The target is a HicB family antitoxin from a type II toxin-antitoxin system of Cyanophyceae; the sequence shown may be a single domain. Its binding site spans helices, strands and loops, and the binder is a nanobody (VHH).

Target sequence: MEFYSVVLRKSSGYWVALCLENGIVAQGDNPEQSISKLQEAIESFLLVCETEEKVDQSPISILELHEFLTIDEDNKSNSYELRKVYA

Starting nanobody: EVQLVESGGGVVQPGGSLRLSCAASGFTFSPDQMYWYRQAAGIERELIASITIGGYTRYVDSVKGRFTISRDNSENTMYLQMNSLRAEDTGLYYCAALARRGRSPFLLAYWGQGTLVTVSS

Computed backbone of the complex, before any changes:
């Protein structure tokens, strides 16, 4: 069984989901929609990886995660979640 | 502001053809990957074709040989040529894109609103 490490945050009236393993980002009106759109994007991305060797599949770096977590600094009480999201 | 807008849907007889377009606007650079999805009533949305910025294409088995995906990076437009249409091809067809913003390592996913294709006998 395989899962992805997903960080969720709220941003300016919408939710943003980031997959740590490949850097794919999706947004939605609520946490569940953002995760659903992220799962669709990951599935499509993986199908392309089957046919093209040079597609970048690298996990994001700690510095890049920091960047993601500091977006929308106007809201000091931003909540963040780390979830396991199964493929 | 990023937008994906589909057009070209309509009503067609079995065996007929349609060409869908997806106009992508608001991107700084052409999207890395673009996709066509379709959704029939009561069924989850399915990926049917994809194309990379370099022109590599992929199709699900049910549309191979009948559908052709292409893109024009200078106009930021993607196309789906659909031939030999069947009733089972009826559904809402969505454009989607996966694109980087600037030098960001992040790939952002975008979806359009869909264009309706009806194949009626």
């Amino acid at each position: 069984m395989e899962f992805y490490s997903v960080v969720l945050r709220k941003s300016s009236g919408y939710w943003v989901a980031l997959c740590l393993e490949n850097g794919i980002v999706a947004q939605g009106d609520n946490p569940e929609q953002s995760i659903s759109k992220l799962q669709e994007a990951i599935e499509s991305f993986l199908l392309v990886c089957e046919t093209e060797e040079k597609v970048d599949q690298s996990p994001i770096s700690i510095l890049e995660l920091h960047e993601f977590l500091t977006i929308d600094e106007d809201n000091k009480s931003n909540s963040y979640e780390l979830r396991k999201v199964y493929a | 502001e990023v937008q994906l807008v589909e057009s070209g849907g309509g009503v067609v007889q079995p065996g007929g053809s349609l060409r869908l377009s997806c106009a992508a606007s608001g991107f700084t650079f052409s999207p890395d990957q673009m996709y066509w999805y379709r959704q029939a009533a009561g069924i989850e949305r399915e990926l049917i074709a994809s194309i990379t910025i370099g022109g590599y294409t992929r199709y699900v088995d049910s549309v191979k040989g009948r559908f052709t995906i292409s893109r024009d990076n200078s106009e930021n437009t993607m196309y789906l040529q659909m031939n030999s249409l069947r009733a089972e091809d009826t559904g809402l067809y969505y454009c989607a894109a996966l694109a980087r913003r600037g030098r960001s390592p992040f790939l952002l996913a975008y979806w359009g609103q869909g264009t309706l294709v009806t194949v009626s006998s």

Nothing here has been measured: all structures and changes in binding are computed predictions. Residues are numbered sequentially along each chain, not by an antibody scheme. Each mutant is compared with the baseline, the best design up to that point.

## Mutant 1

What happens when S50M in CDR2 is combined with P105E in CDR3?

Result: Predicted binding is reduced, and the baseline stays. Binder Ser50 only grazes target Val48, while binder Pro105 rests against target Glu64. The mutant cannot be placed reliably, so its contacts are unknown. A glutamate might repel Glu64, but either edit could be responsible.

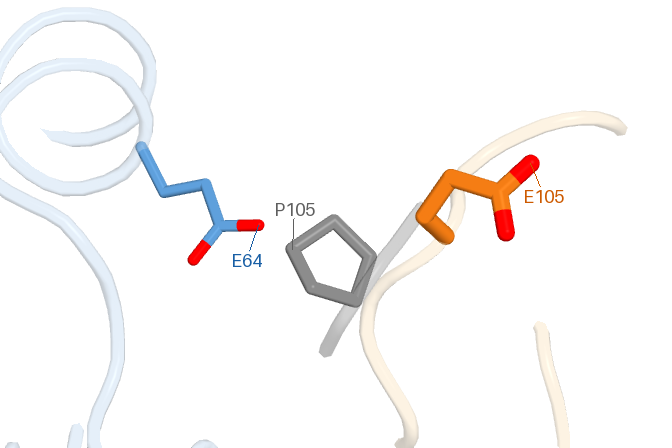
P105E laid onto the earlier design's pose, with the old side chain gray, the new one orange and target Glu64 blue. Throughout, dashed lines are the polar contacts of just the one model drawn; the text counts only contacts that most of the models share.

## Mutant 2

How does the nanobody fare with Q33Y in CDR1 and P105R in CDR3?

Result: The pair is expected to enhance affinity, and both edits carry forward. Binder Tyr33 keeps glutamine's contact with target Val48 and adds Phe45. Binder Arg105 still lies against target Glu64, but also forms a salt bridge with Asp56 and hydrogen bonds to the Ser58 side chain and the backbones of Asn22, Ser58 and Pro59. A ring plausibly suits the hydrophobic patch, and a positive charge the acidic one, though their contributions are not separated here.

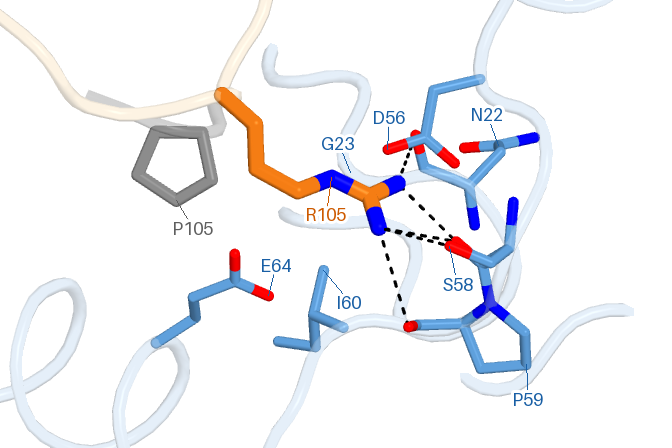
P105R among target Asn22, Asp56, Ser58, Pro59 and Glu64.

## Mutant 3

What follows from T52L, which makes CDR2 more hydrophobic?

Result: Predicted binding is reduced, so threonine stays. Binder Thr52 sits against target Glu52, whereas leucine meets target Val48 instead. The larger side chain may fit this spot less well, despite its hydrophobic partner.

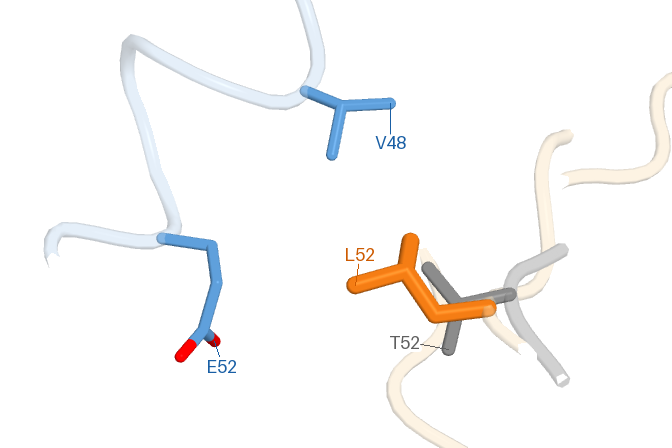
T52L beside target Val48 and Glu52.

## Mutant 4

What does S104N in CDR3 do?

Result: This edit is expected to reduce affinity and is dropped. Binder Ser104 hardly reaches target Glu67, while asparagine presses against it and forms a hydrogen bond. The added contacts do not explain the loss.

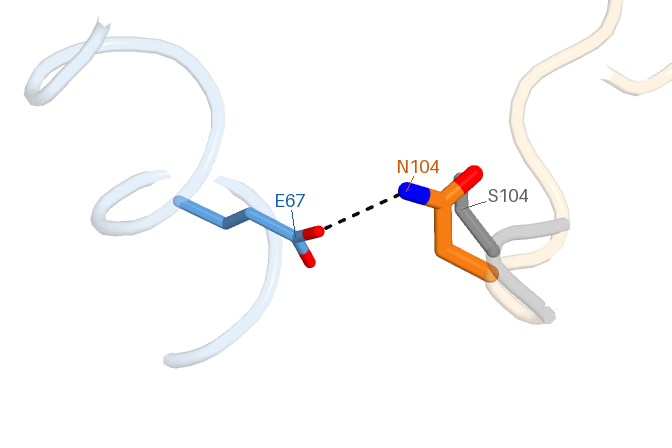
S104N beside target Glu67.

## Mutant 5

How does L98I, a swap between isomers in CDR3, affect the design?

Result: Predicted binding is greatly reduced, and leucine is retained. Binder Leu98 nestles against target Ile24 and Phase45, spanning a strand and a helix. The mutant has no trustworthy pose, but isoleucine branches closer to the backbone and may be the wrong shape for this space.

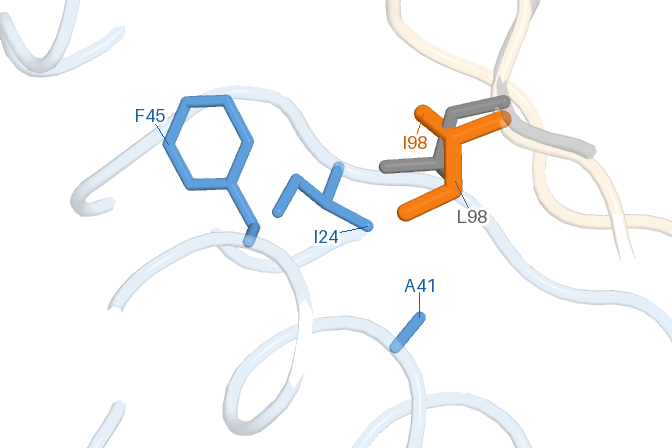
L98I with target Ile24, Ala41 and Phe45.

## Mutant 6

What is the effect of enlarging a CDR1 ring with Y35W?

Result: Predicted binding is essentially unchanged, and the baseline keeps Tyr35. Both rings lie against target Ser44. Binder Tyr37 gains packing with target Glu40, to no evident benefit.

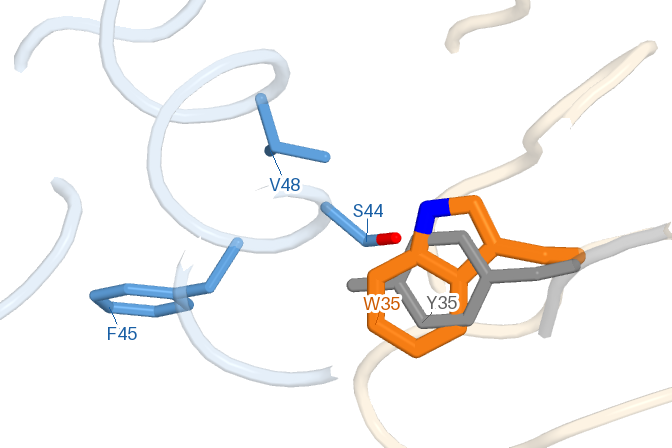
Y35W with target Ser44, Phe45 and Val48.

## Mutant 7

What if Y35G removes that side chain?

Result: The edit is expected to reduce affinity sharply and is discarded. Glycine has nothing to replace the ring lying on target Ser44, and it may also loosen the binder's backbone. No dependable pose is available to confirm either explanation.

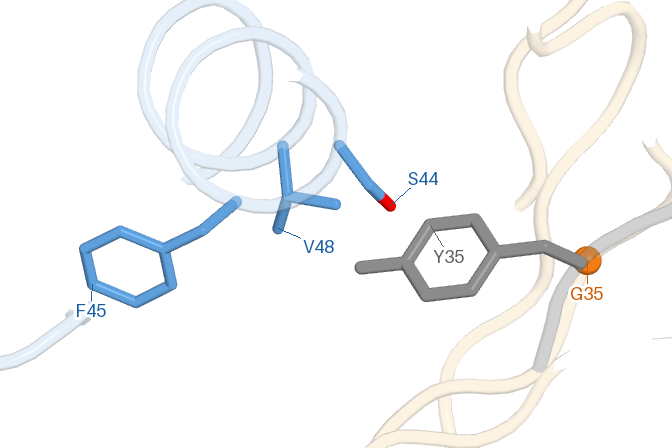
Y35G with target Ser44, Phe45 and Val48.

## Mutant 8

How does a long, charged side chain do there, in Y35R?

Result: Predicted binding is much reduced, so Tyr35 remains. The mutant's placement is uncertain, leaving the fate of the contact with target Ser44 unknown. Since tryptophan is tolerated while glycine and arginine are not, this position appears to need an aromatic face.

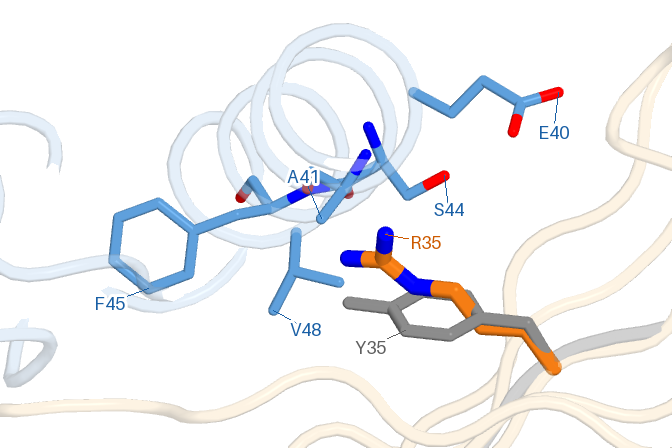
Y35R laid onto the earlier design's pose, near target Glu40, Ala41, Ser44, Phe45 and Val48.

## Mutant 9

What comes of trading a CDR2 ring for a small polar group, in Y56S?

Result: Predicted binding is improved, and Y56S joins the baseline. Binder Tyr56 leans on target Glu52, whereas serine forms a hydrogen bond with it. A compact hydroxyl probably suits this carboxylate better than a bulky ring does.

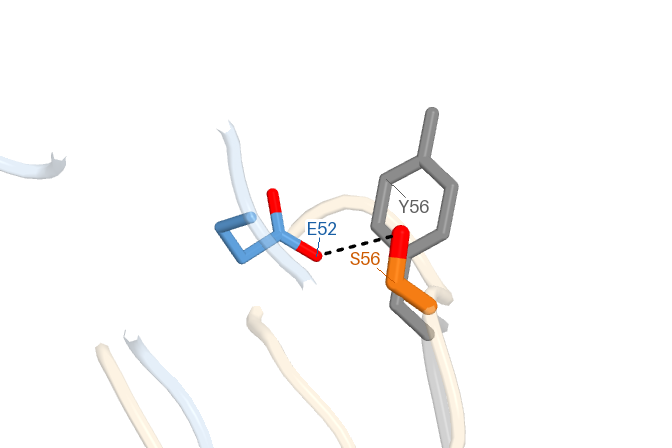
Y56S beside target Glu52.

## Mutant 10

What do R58G in CDR2 and L98Y in CDR3 do together?

Result: They are expected to reduce affinity greatly, and neither is kept. In the baseline, binder Arg58 touches target Leu47 and forms a salt bridge with Glu50, while binder Leu98 contacts target Ile24 and Phe45. The mutant yields no reliable pose. Losing the charge pair, crowding the hydrophobic site, or both could be to blame.

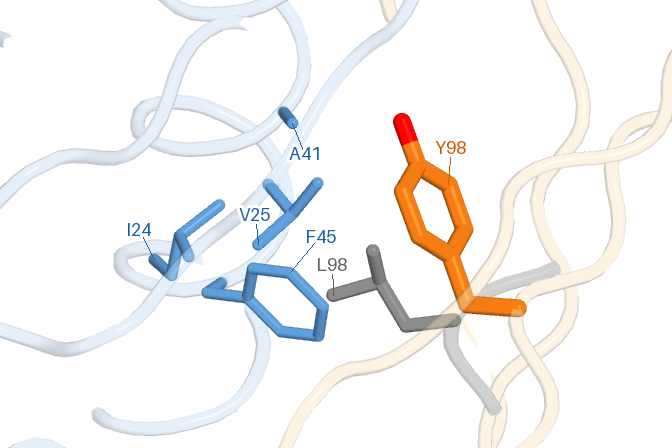
L98Y with target Ile24, Val25, Ala41 and Phe45.

## Mutant 11

How does R105Y in CDR3 compare with the baseline?

Result: Predicted binding is strongly reduced, and arginine stays. Here binder Arg105 hydrogen bonds to the backbone and side chain of target Ser58 and forms a salt bridge with Glu64. Tyrosine's contacts cannot be assigned with confidence, but its lack of a positive charge is a likely cause.

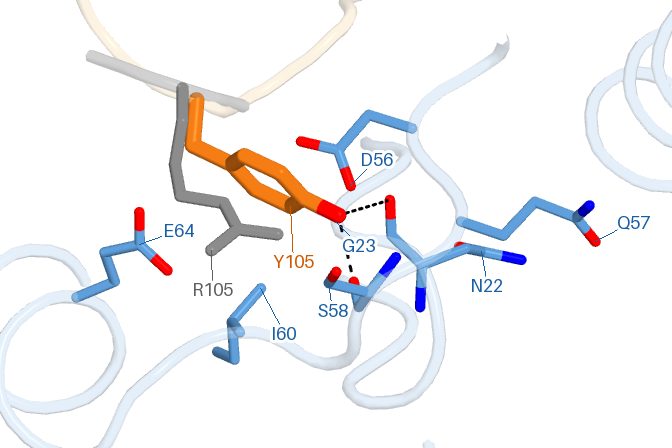
R105Y among target Asn22, Asp56, Ser58, Ile60 and Glu64.

## Mutant 12

What happens when T52K puts a positive charge in CDR2, near target Glu52?

Result: Lysine is expected to reduce affinity markedly and is not adopted. It meets target Val48 in place of threonine's partner, Glu52, and forms no salt bridge. As with leucine, a longer side chain seems to fit poorly.

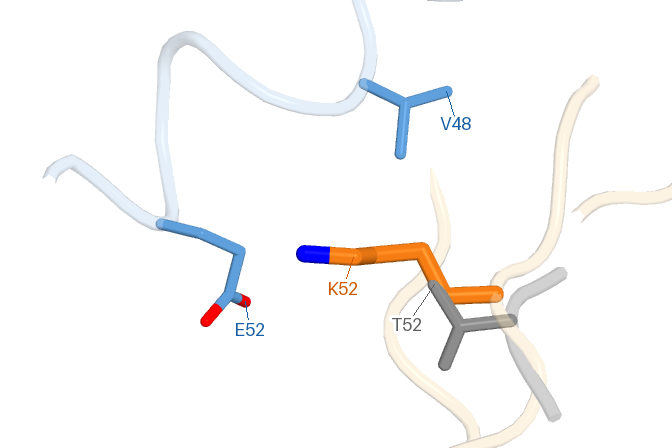
T52K beside target Val48 and Glu52.

## Mutant 13

How does L98I behave now that the baseline carries Ser56?

Result: Predicted binding is again greatly reduced, so Leu98 stays. Isoleucine contacts target Ala41 instead of Ile24 and Phe45, supporting the idea that shape matters here. Elsewhere, binder Phe106 loses touch with target Gly23. A new contact between binder Leu47 and target Leu47, and a salt bridge from binder Arg105 to target Asp56, evidently do not compensate.

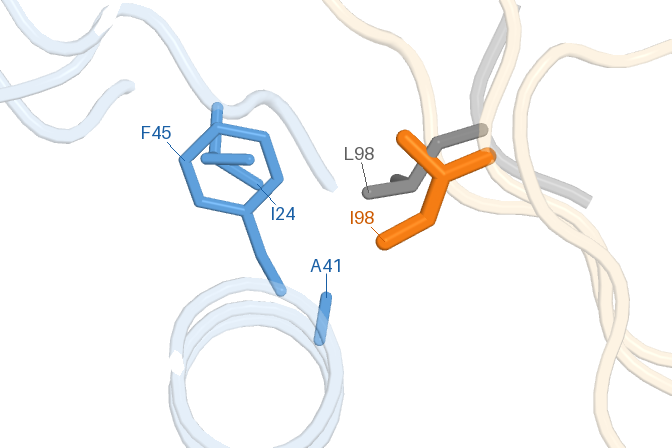
L98I with target Ile24, Ala41 and Phe45.

## Mutant 14

What is the effect of the neighboring CDR3 edits L107A and L108R?

Result: Together they are expected to reduce affinity severely, and both are dropped. Binder Ala107 keeps the backbone hydrogen bonds to target Gly23 and Val25 but loses leucine's contact with Phe45. At binder position 108, packing against target Val25 gives way to a hydrogen bond with Gln27. Binder Arg105 also loses a hydrogen bond to target Ser58. Lost hydrophobic contact is a plausible cause, though neither edit is tested alone.

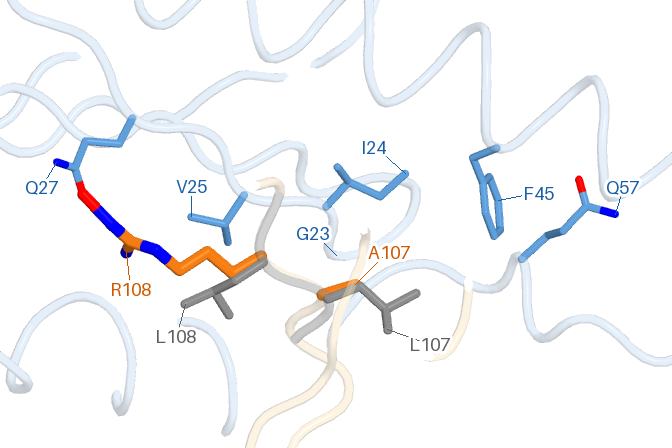
L107A and L108R with target Gly23, Val25, Gln27 and Phe45.

## Mutant 15

What does a neutral amide do in CDR2, in T52N?

Result: Predicted binding is reduced, leaving the baseline as it is. Asparagine hydrogen bonds to target Glu52, where threonine packs against it. With leucine and lysine also faring worse, threonine's compact, branched shape may matter more than polarity.

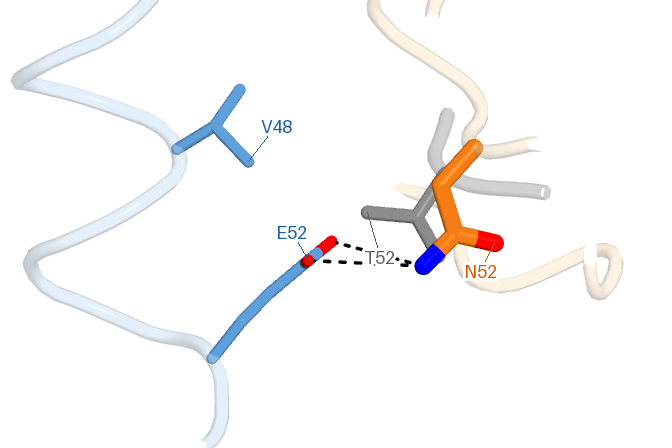
T52N beside target Val48 and Glu52.

## Mutant 16

How does the design respond to L108Y in CDR3?

Result: The edit is expected to enhance affinity and enters the baseline. Like leucine, binder Tyr108 rests on target Val25, and binder Arg105 regains its salt bridge with target Asp56. The broader ring may cover the strand better, though the contacts do not establish this.

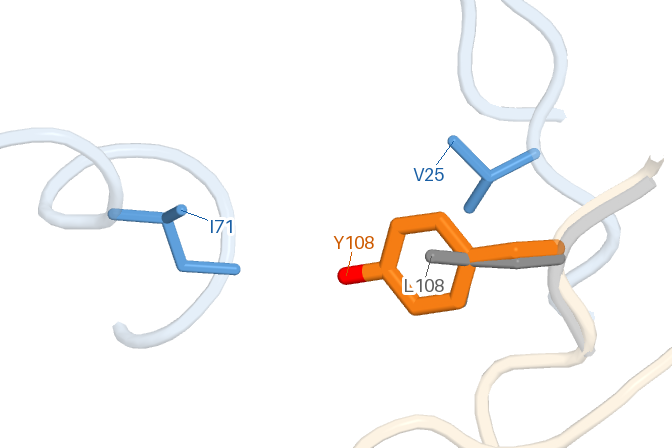
L108Y with target Val25 and Ile71.

## Mutant 17

What follows from placing a large ring in CDR3 with R105W?

Result: Predicted binding is heavily reduced, and Arg105 is retained. Arginine forms salt bridges with target Asp56 and Glu64, hydrogen bonds with Ser58 and the Pro59 backbone, and lies against Ile60 and Glu64. Tryptophan keeps only the packing with Glu64, and binder Arg58 loses contact with target Leu47. As with tyrosine, bulk apparently cannot replace this charged network.

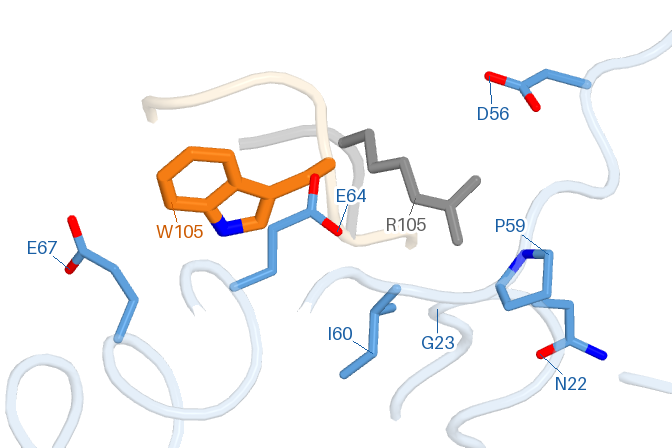
R105W among target Asp56, Pro59, Ile60 and Glu64.

## Mutant 18

What happens when R58Q removes a charge from CDR2?

Result: Predicted binding is about the same, so the baseline keeps Arg58. Arginine packs against target Leu47 and pairs with Glu50. Glutamine instead hydrogen bonds to the backbone of target Leu47 and to Thr51, which it also touches. The two arrangements seem roughly equivalent.

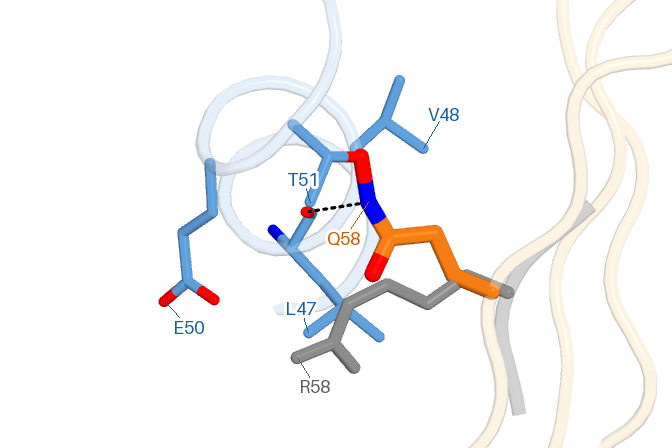
R58Q with target Leu47, Val48, Glu50 and Thr51.

## The best design

Mutant 16, carrying Q33Y, Y56S, P105R and L108Y, ranks highest. Its predicted binding is greatly improved over the start, and its interface is modelled with confidence.

Final nanobody: EVQLVESGGGVVQPGGSLRLSCAASGFTFSPDYMYWYRQAAGIERELIASITIGGSTRYVDSVKGRFTISRDNSENTMYLQMNSLRAEDTGLYYCAALARRGRSRFLYAYWGQGTLVTVSS

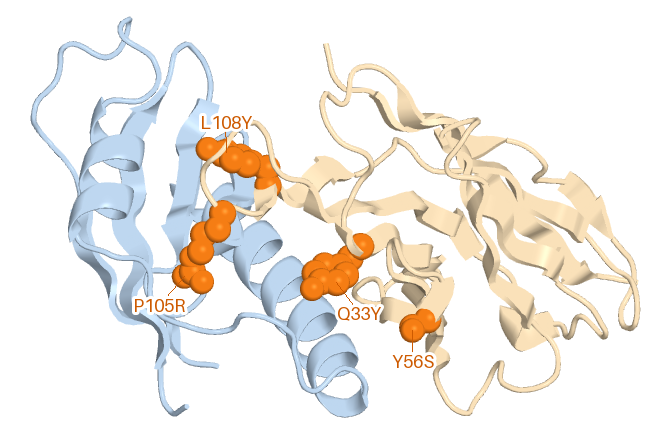
The final complex, with the target pale blue, the binder pale orange and side chains that differ from the start as orange spheres.

## What this target wants

The predictions favor a CDR3 that pairs its backbone, at Leu107 and Ala109, with target Gly23 and Val25, and surrounds that pairing with hydrophobic side chains: Leu98, Phe106, Leu107 and Tyr108. They also favor arginine at binder position 105, facing target Asp56 and Glu64.

Along the target helix bearing Ser44 and Val48, the preferred binder has an aromatic ring at 35, threonine at 52, a small hydroxyl at 56, and arginine or glutamine at 58. Binder Tyr33 fits here too, though it is never tested alone, and the unedited framework residues Tyr37, Arg45, Leu47 and Trp111 complete the interface.

In the binder, the predictions argue against isoleucine at 98, aromatic rings at 105, glycine or arginine at 35, larger residues at 52, asparagine at 104, and giving up hydrophobic bulk at 107 and 108 together.